# Side-chain changes in a minibinder against a Cuniculiplasma acetyltransferase domain

The target is an N-acetyltransferase domain-containing protein from Cuniculiplasma, possibly just one domain of it. The site is a mostly helical surface mixing charged and hydrophobic side chains, against which a 93-residue minibinder lays its strands.

Target sequence: MQREELQEHVVRRIEPYEIKRAMEISQKSLSERYSRDLMMEIYQGWPDGFIVYSVRDRIFGFLAGKKVTQSEARILMLATEEKYRSLGIGGEIIENFIQTCQIYGFITVRLEVRTDNRRGIEFYQRHGFMVTSILRNYYSDGSDAYVMWKQLV

Starting binder: GEITAEVNENGNLVIESENGKVEINLKEELSKLTGDRLVVKLPEKLSEELGITVYLLREPLSDTMAEVTVIIETKSGRLSWFEFPEPWEKKEQ

This is the structural model for those sequences.
């Protein structure tokens, strides 16, 4: 996909038939354990919080969000095609999700990220997230997670 | 309501919900797909009568095999997901 083709992109909520493609994108992150049933449950819980980056009906990245409380949303997954990660796809997806959270009246957005994922941490920091705590042995391989938060107003 | 889907002995997709039952010519509907990962919604008549939208996704597994996924979405946004092999070792028989 060329940079000029990205001008024709759409960031929108997922369609149900795109869940399988989202699973394929997520599998390349190697930390994913989400089943199809879980992806369907996430969609059913908040379809508008499940956002894709699409070019001509093909998705190249997605974010799966969840309502935690009336005032808190959570990013469960954010993944982009490996070949296209440096093209700003993740940034457009997360900014669309933040706008969606604001429309829904959420005050904060939370996520977890591996403590050794320097690029991910820097990405979220550029989008206004701050590390607030650490979860020890959070992942199945024993790795720690940072909890990151963004205040929406 | 609960939704079931089966492919009958004629190769037709039979969907049953609390609001009724519909039989869909699966071969005919699959011929309308324009890609291997793209799916088209079935006619609005089915969605109006049963309160569902039906999606088809056809994914090649090999040169002779495909997996057909049927996704059924209710008006409330609940999903039902069914997978079956396209019935398709017929070339070899």
């Amino acid at each position: 996909m060329q940079r000029e083709e990205l001008q024709e992109h759409v960031v929108r909520r997922i369609e149900p038939y795109e869940i399988k493609r989202a699973m394929e994108i997520s599998q390349k992150s190697l930390s994913e354990r989400y089943s199809r049933d879980l992806m369907m449950e996430i969609y059913q819980g908040w379809p508008d919080g499940f956002i894709v980056y699409s070019v001509r009906d093909r998705i190249f990245g997605f974010l799966a969000g969840k309502k935690v409380t009336q005032s808190e949303a959570r990013i469960l997954m954010l993944a982009t095609e490996e070949k296209y990660r440096s093209l700003g796809i993740g940034g457009e997806i997360i900014e669309n999700f933040i706008q969606t959270c604001q429309i829904y009246g959420f005050i904060t957005v939370r996520l977890e990220v591996r403590t050794d994922n320097r690029r991910g941490i820097e990405f979220y920091q550029r989008h206004g997230f701050m590390v607030t705590s650490i979860l020890r042995n959070y992942y199945s391989d024993g790795s720690d997670a940072y909890v990151m938060w963004k205040q929406l107003v | 309501g609960e939704i079931t889907a089966e492919v009958n002995e004629n190769g037709n997709l039979v969907i049953e919900s609390e609001n009724g039952k519909v039989e869909i010519n699966l071969k005919e509907e699959l011929s309308k797909l324009t890609g291997d990962r793209l799916v088209v919604k079935l006619p609005e008549k089915l969605s109006e009568e049963l309160g569902i939208t039906v999606y088809l996704l056809r994914e090649p597994l090999s040169d002779t095999m495909a997996e057909v996924t049927v996704i059924i979405e209710t008006k409330s946004g609940r999903l039902s997901w069914f997978e079956f092999p396209e019935p398709w070792e017929k070339k070899e028989q």

All structures and outcomes here are computed, so each verdict reflects a predicted interface and not an experiment. Each trial changes binder residues in the template, the best design so far.

## Leu57Phe, Glu59Asn and Glu73Ile

Binder Leu57 grazes target Tyr17 and Lys20, Glu59 forms a salt bridge with Lys20, and Glu73 hydrogen-bonds to target Tyr43. The predicted effect of replacing them is strongly negative, and no reliable pose emerges. Losing the carboxylates may matter, but the changes cannot be separated.

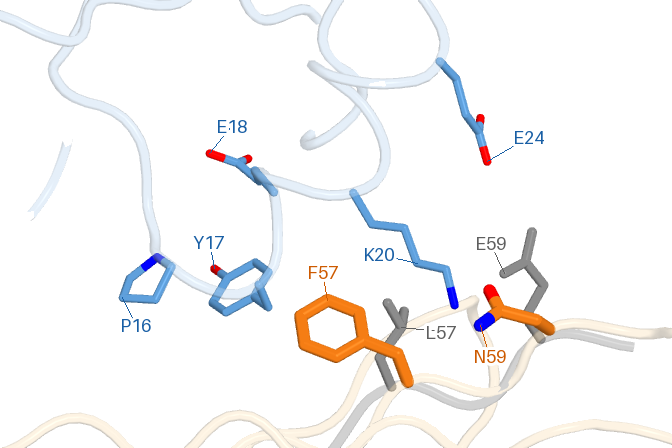
Leu57Phe and Glu59Asn overlaid on the template's pose near target Tyr17, Lys20 and Glu24, with old side chains gray, new ones orange and target residues blue. In every panel, a dashed line is a polar contact in that particular model; some don't hold up in repeat predictions, and the text doesn't count them.

## Leu38Glu, Tyr55Arg and Glu73Asn

Binder Leu38 has no stable contact, Tyr55 rests on target Pro16 and Tyr17, and Glu73 bonds to target Tyr43. This variant is a much poorer predicted binder, with no dependable placement. Arginine may suit those rings badly, or Glu38 may disturb the fold.

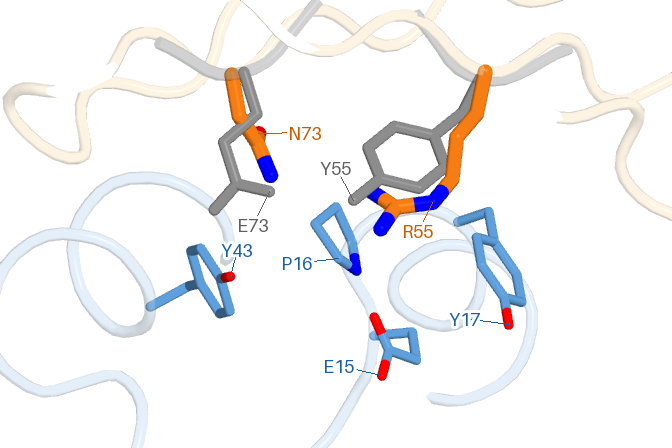
Tyr55Arg and Glu73Asn overlaid on the template's pose near target Pro16, Tyr17 and Tyr43.

## Glu67Asp

Binder Glu67 pairs with target Lys20. Shortening it is computed to be unfavorable, and the pose becomes uncertain. Aspartate keeps the charge but may lack the reach.

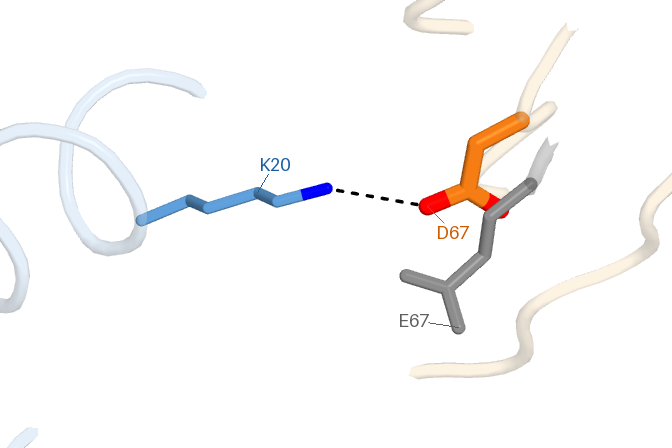
Glu67Asp beside target Lys20.

## Ser80Phe

Binder Ser80, in strand 7, makes no lasting target contact. The predicted effect is strongly positive, and Phe80 joins the template. It makes no lasting contact either, though binder Thr69 gains a hydrogen bond to target Lys20. The benefit is probably indirect, perhaps a steadier strand.

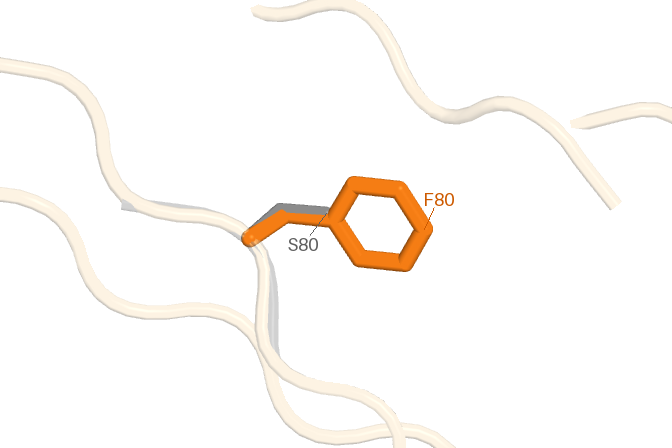
Ser80Phe, with no target residue close enough to draw.

## Leu79Lys

Binder Leu79 nestles among target Pro16, Met40, Tyr43 and Gln44, its backbone hydrogen-bonded to Gln44. Lysine is computed to be highly unfavorable, leaving no credible pose. Burying a charge in this largely nonpolar hollow is the likely cost.

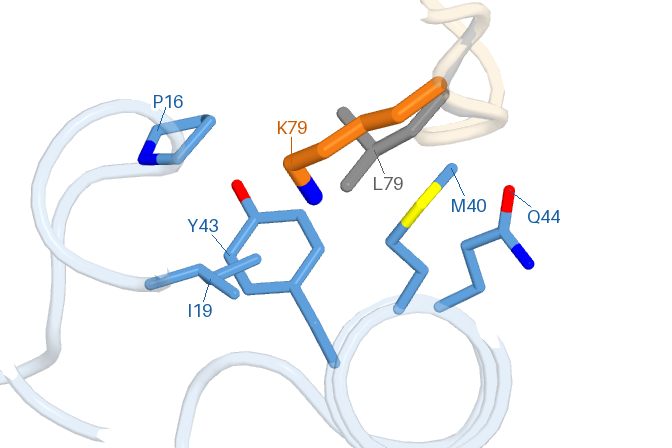
Leu79Lys overlaid on the template's pose among target Pro16, Met40, Tyr43 and Gln44.

## Thr53Ile, Thr69Ser and Ile71Phe

Binder Thr53 has no steady contact, Thr69 bonds to target Lys20, and Ile71 lies against target Pro16 and Tyr17. The variant is a better predicted binder and becomes the template.

Ser69 and Phe71 keep those partners, while Ile53 stays clear. Binder Trp81 trades target Ile19 for Met23, and binder Glu83 gains a salt bridge to Lys20. Phenylalanine may cover the target's rings more fully, but the credit belongs to the set.

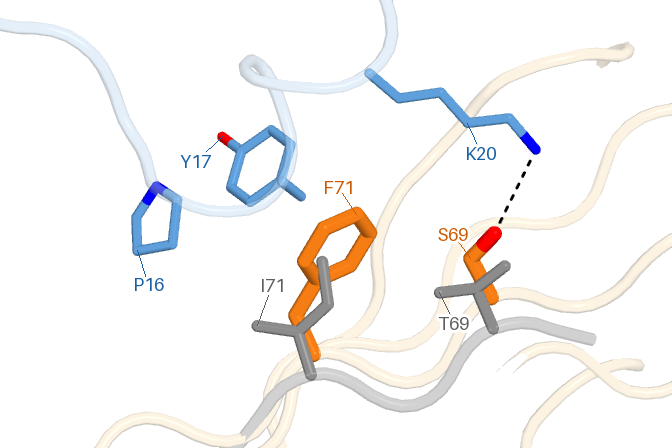
Ile71Phe and Thr69Ser near target Pro16, Tyr17 and Lys20.

## Glu73Tyr, Arg78Gln and Glu83Asn

Binder Glu73 bonds to and leans on target Tyr43, Arg78 brushes target Gln44, and Glu83 pairs with target Lys20 and Arg36. Together the changes have a negative predicted effect.

The pose shifts: Tyr73 meets target Pro16 instead, Gln78 still brushes Gln44, and Asn83 has only a hydrogen bond to Arg36. Binder Val39, Tyr55 and Glu59 also lose packing. The missing acids plausibly helped position the sheet.

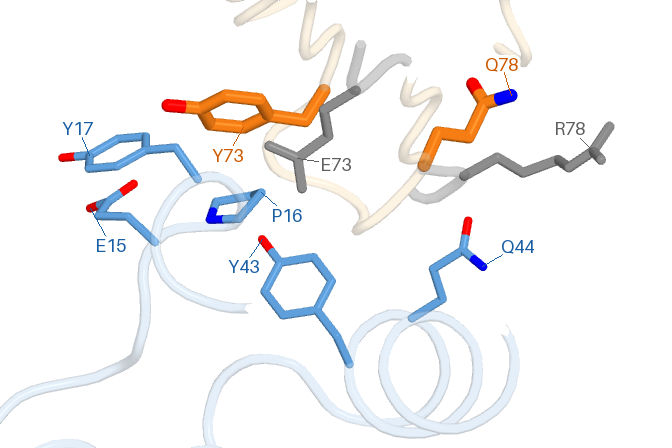
Glu73Tyr and Arg78Gln near target Pro16, Tyr43 and Gln44.

## Phe80Leu

In the current template, binder Phe80 just grazes target Met40. The predicted effect of leucine is neutral, so Phe80 stays. Leu80 grazes Met40 too, suggesting that a ring is unnecessary.

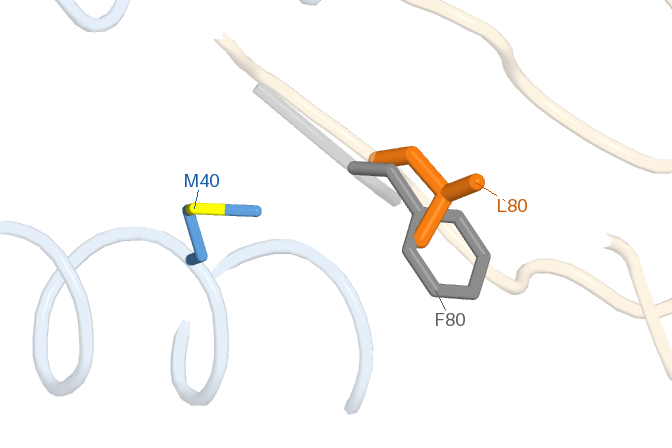
Phe80Leu near target Met40.

## Glu59Leu, Phe71Asn and Glu73Gln

Binder Glu59 pairs with target Lys20, Phe71 covers target Pro16 and Tyr17, and Glu73 bonds to target Tyr43. The combination is computed to be very unfavorable and cannot be placed reliably. It removes charge pairing and nonpolar packing together, and either could be responsible.

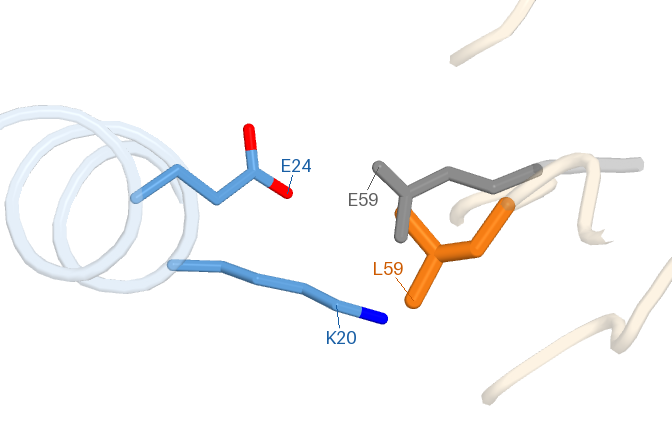
Glu59Leu overlaid on the template's pose near target Lys20 and Glu24.

## Arg78Lys

Binder Arg78 has only a glancing contact with target Gln44. Lysine gives a comparable predicted binder and is not adopted. The light contact persists, so arginine's guanidinium group seems dispensable.

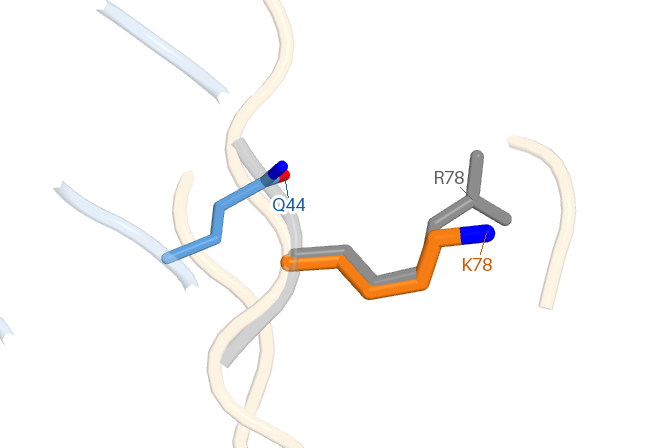
Arg78Lys near target Gln44.

## Phe71Trp

Binder Phe71 sits against target Pro16 and Tyr17. Enlarging it has a strongly negative predicted effect, with no trustworthy pose. A space that accepts isoleucine and phenylalanine may be too tight for an indole.

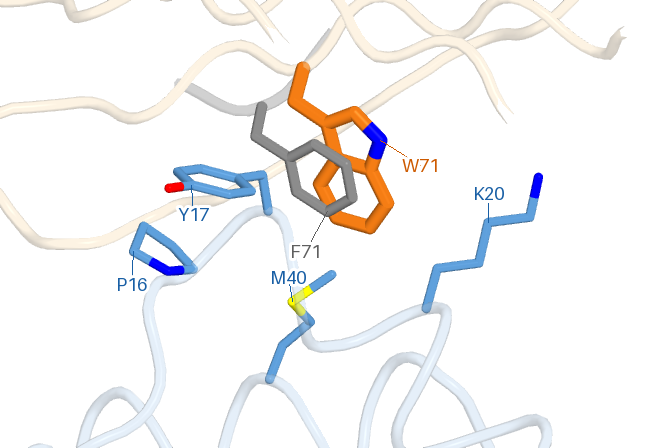
Phe71Trp near target Pro16, Tyr17, Lys20 and Met40.

## Arg58Ile

The binder's Arg58, in strand 5, has no consistent target contact. Isoleucine is computed to be highly favorable and is carried forward.

Ile58 makes no steady contact itself, but binder Asp36 now pairs with the target's own Arg58, and binder Tyr55 hydrogen-bonds to target Glu15. Binder Leu57 takes over packing against target Lys20 from Glu59. A beta-branched residue may stabilize the strand and so settle its neighbors.

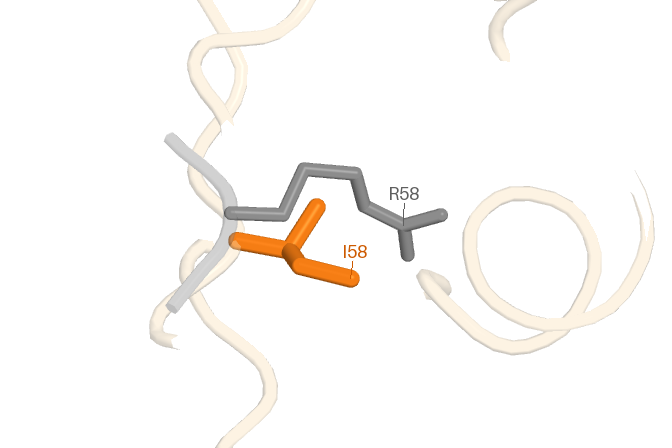
Binder Arg58Ile, with no target residue close enough to draw.

## Arg37Tyr

Binder Arg37, in a loop, hydrogen-bonds to the backbone of target Asp57. The change is computed to be neutral and is not kept. Tyr37 preserves that bond, while binder Asp36 loses its salt bridge to target Arg58, which therefore seems inessential.

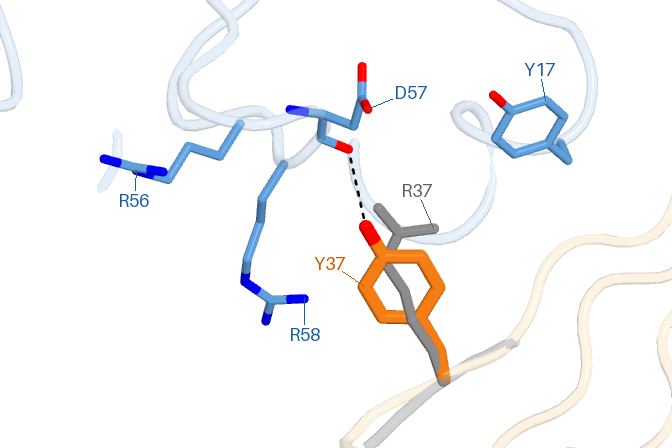
Arg37Tyr near target Arg56, Asp57 and Arg58.

## Trp81Pro

Binder Trp81 spreads across target Lys20, Met23, Arg36 and Met40, with a backbone hydrogen bond to Arg36. Proline makes a far poorer predicted binder, without a convincing pose. It removes the broad ring and the backbone NH, and probably distorts the strand.

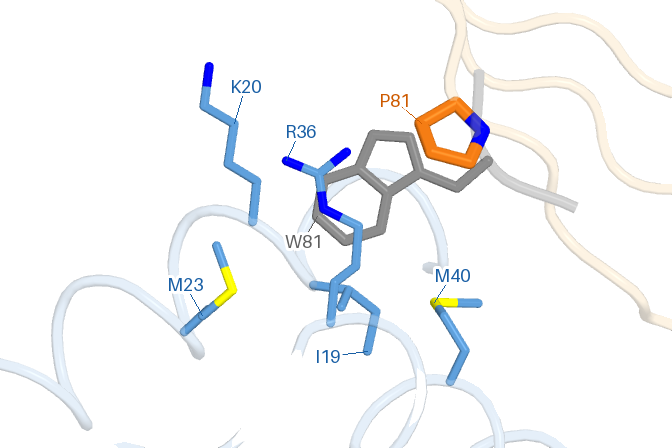
Trp81Pro overlaid with target Lys20, Met23, Arg36 and Met40.

## Phe80Tyr

Binder Phe80 lightly touches target Met40. Adding a hydroxyl has essentially no predicted effect, and the template stands. Tyr80 keeps that touch; as with leucine, a bulky, mostly nonpolar side chain appears sufficient.

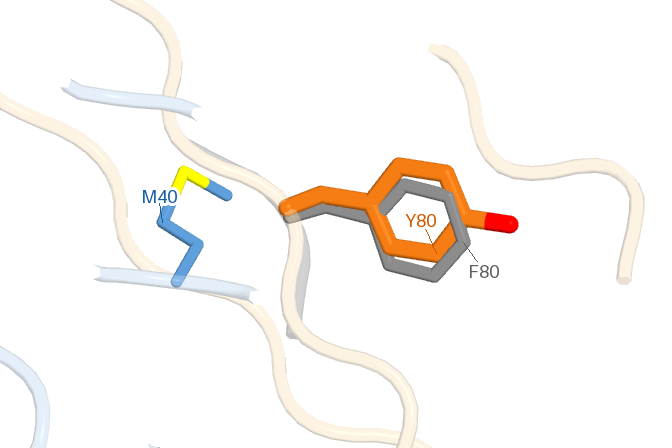
Phe80Tyr near target Met40.

## Glu59Asp

Binder Glu59 pairs with target Lys20 while lying near the like-charged target Glu24. The predicted effect is negative.

Asp59 keeps the salt bridge, but binder Asp36, Arg37 and Tyr55 lose their polar links to the target, and Arg37 approaches the positive Lys20. Reaching that lysine with a shorter arm may pull the binder out of position.

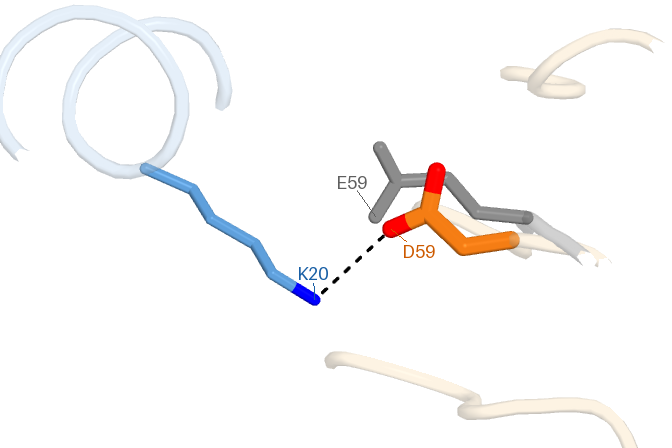
Glu59Asp beside target Lys20.

## Tyr55Ala, Leu57Gln and Glu83Ser

Binder Tyr55 bonds to target Glu15 and covers Pro16 and Tyr17, Leu57 presses on target Lys20, and Glu83 now only skims Lys20 and target Arg36. The set is computed to be strongly unfavorable.

Ala55 retains only Tyr17, Gln57 makes marginal contacts, and Ser83 has no steady partner. Binder Lys41 reaches target Tyr17, but the Asp36 salt bridge and Ser69 hydrogen bond disappear. Thinner packing is a likely cause.

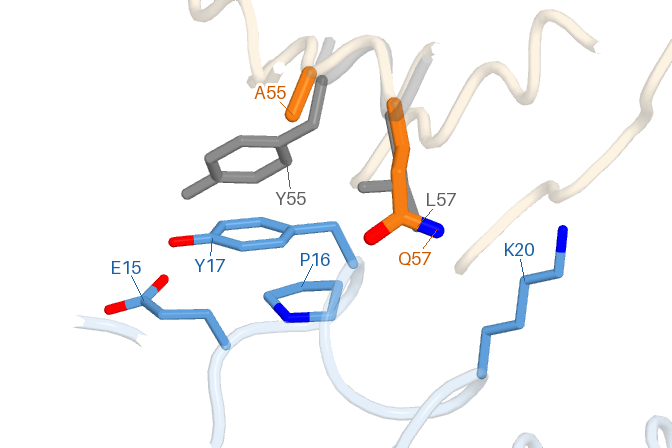
Tyr55Ala and Leu57Gln near target Glu15, Pro16, Tyr17 and Lys20.

## Tyr55Leu, Ser69Arg and Gly77Arg

Binder Tyr55 engages target Glu15, Pro16 and Tyr17, Ser69 bonds to target Lys20, and Gly77 skims target Gln44. The result is a much poorer predicted binder with an unresolved pose. Leucine cannot supply tyrosine's hydrogen bond, and Arg69 may repel Lys20, though neither change is tested alone.

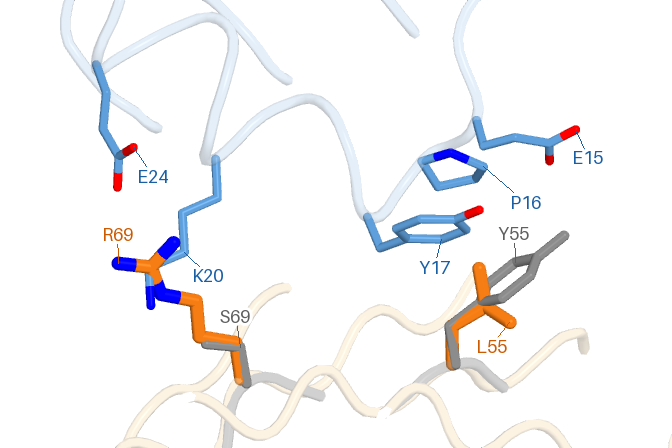
Tyr55Leu and Ser69Arg overlaid on the template's pose near target Glu15, Pro16, Tyr17 and Lys20.

## What this target wants

The best design carries Thr53Ile, Arg58Ile, Thr69Ser, Ile71Phe and Ser80Phe. It is a far better predicted binder than the starting design, with a confidently modelled interface.

Final binder: GEITAEVNENGNLVIESENGKVEINLKEELSKLTGDRLVVKLPEKLSEELGIIVYLLIEPLSDTMAEVSVFIETKSGRLFWFEFPEPWEKKEQ

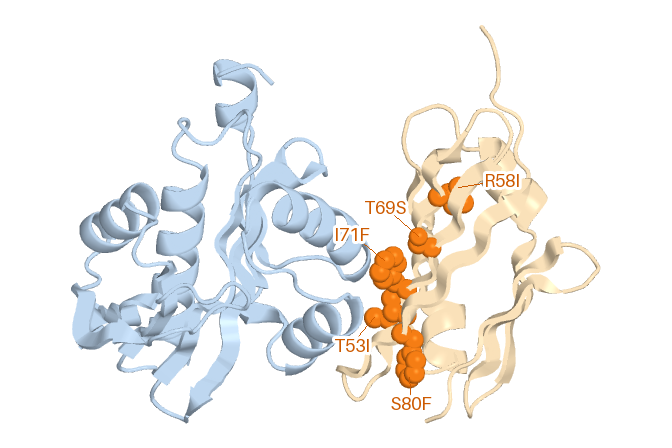
The final complex, with the target pale blue, the binder pale orange and side chains that differ from the start as orange spheres.

The predictions favor well-fitted nonpolar packing: binder Val39, Tyr55 and Phe71 over the target's Pro16–Tyr17 patch, Leu79 in the hollow beside target Met40 and Tyr43, and Trp81 across target Lys20, Met23, Arg36 and Met40.

Around target Lys20, they favor glutamate over aspartate at binder position 59, and earlier at 67, alongside a small hydroxyl at 69 and leucine at 57. Binder Tyr55 and Glu73 supply hydrogen bonds to target Glu15 and Tyr43, though both were only ever replaced alongside other changes.

Binder positions with little direct contact also count, with isoleucine favored at 58 and phenylalanine, leucine or tyrosine at 80, while 37 and 78 tolerate the single swaps tried. The predictions argue against lysine at 79, tryptophan at 71, proline at 81 and shortening the acids that reach toward target Lys20.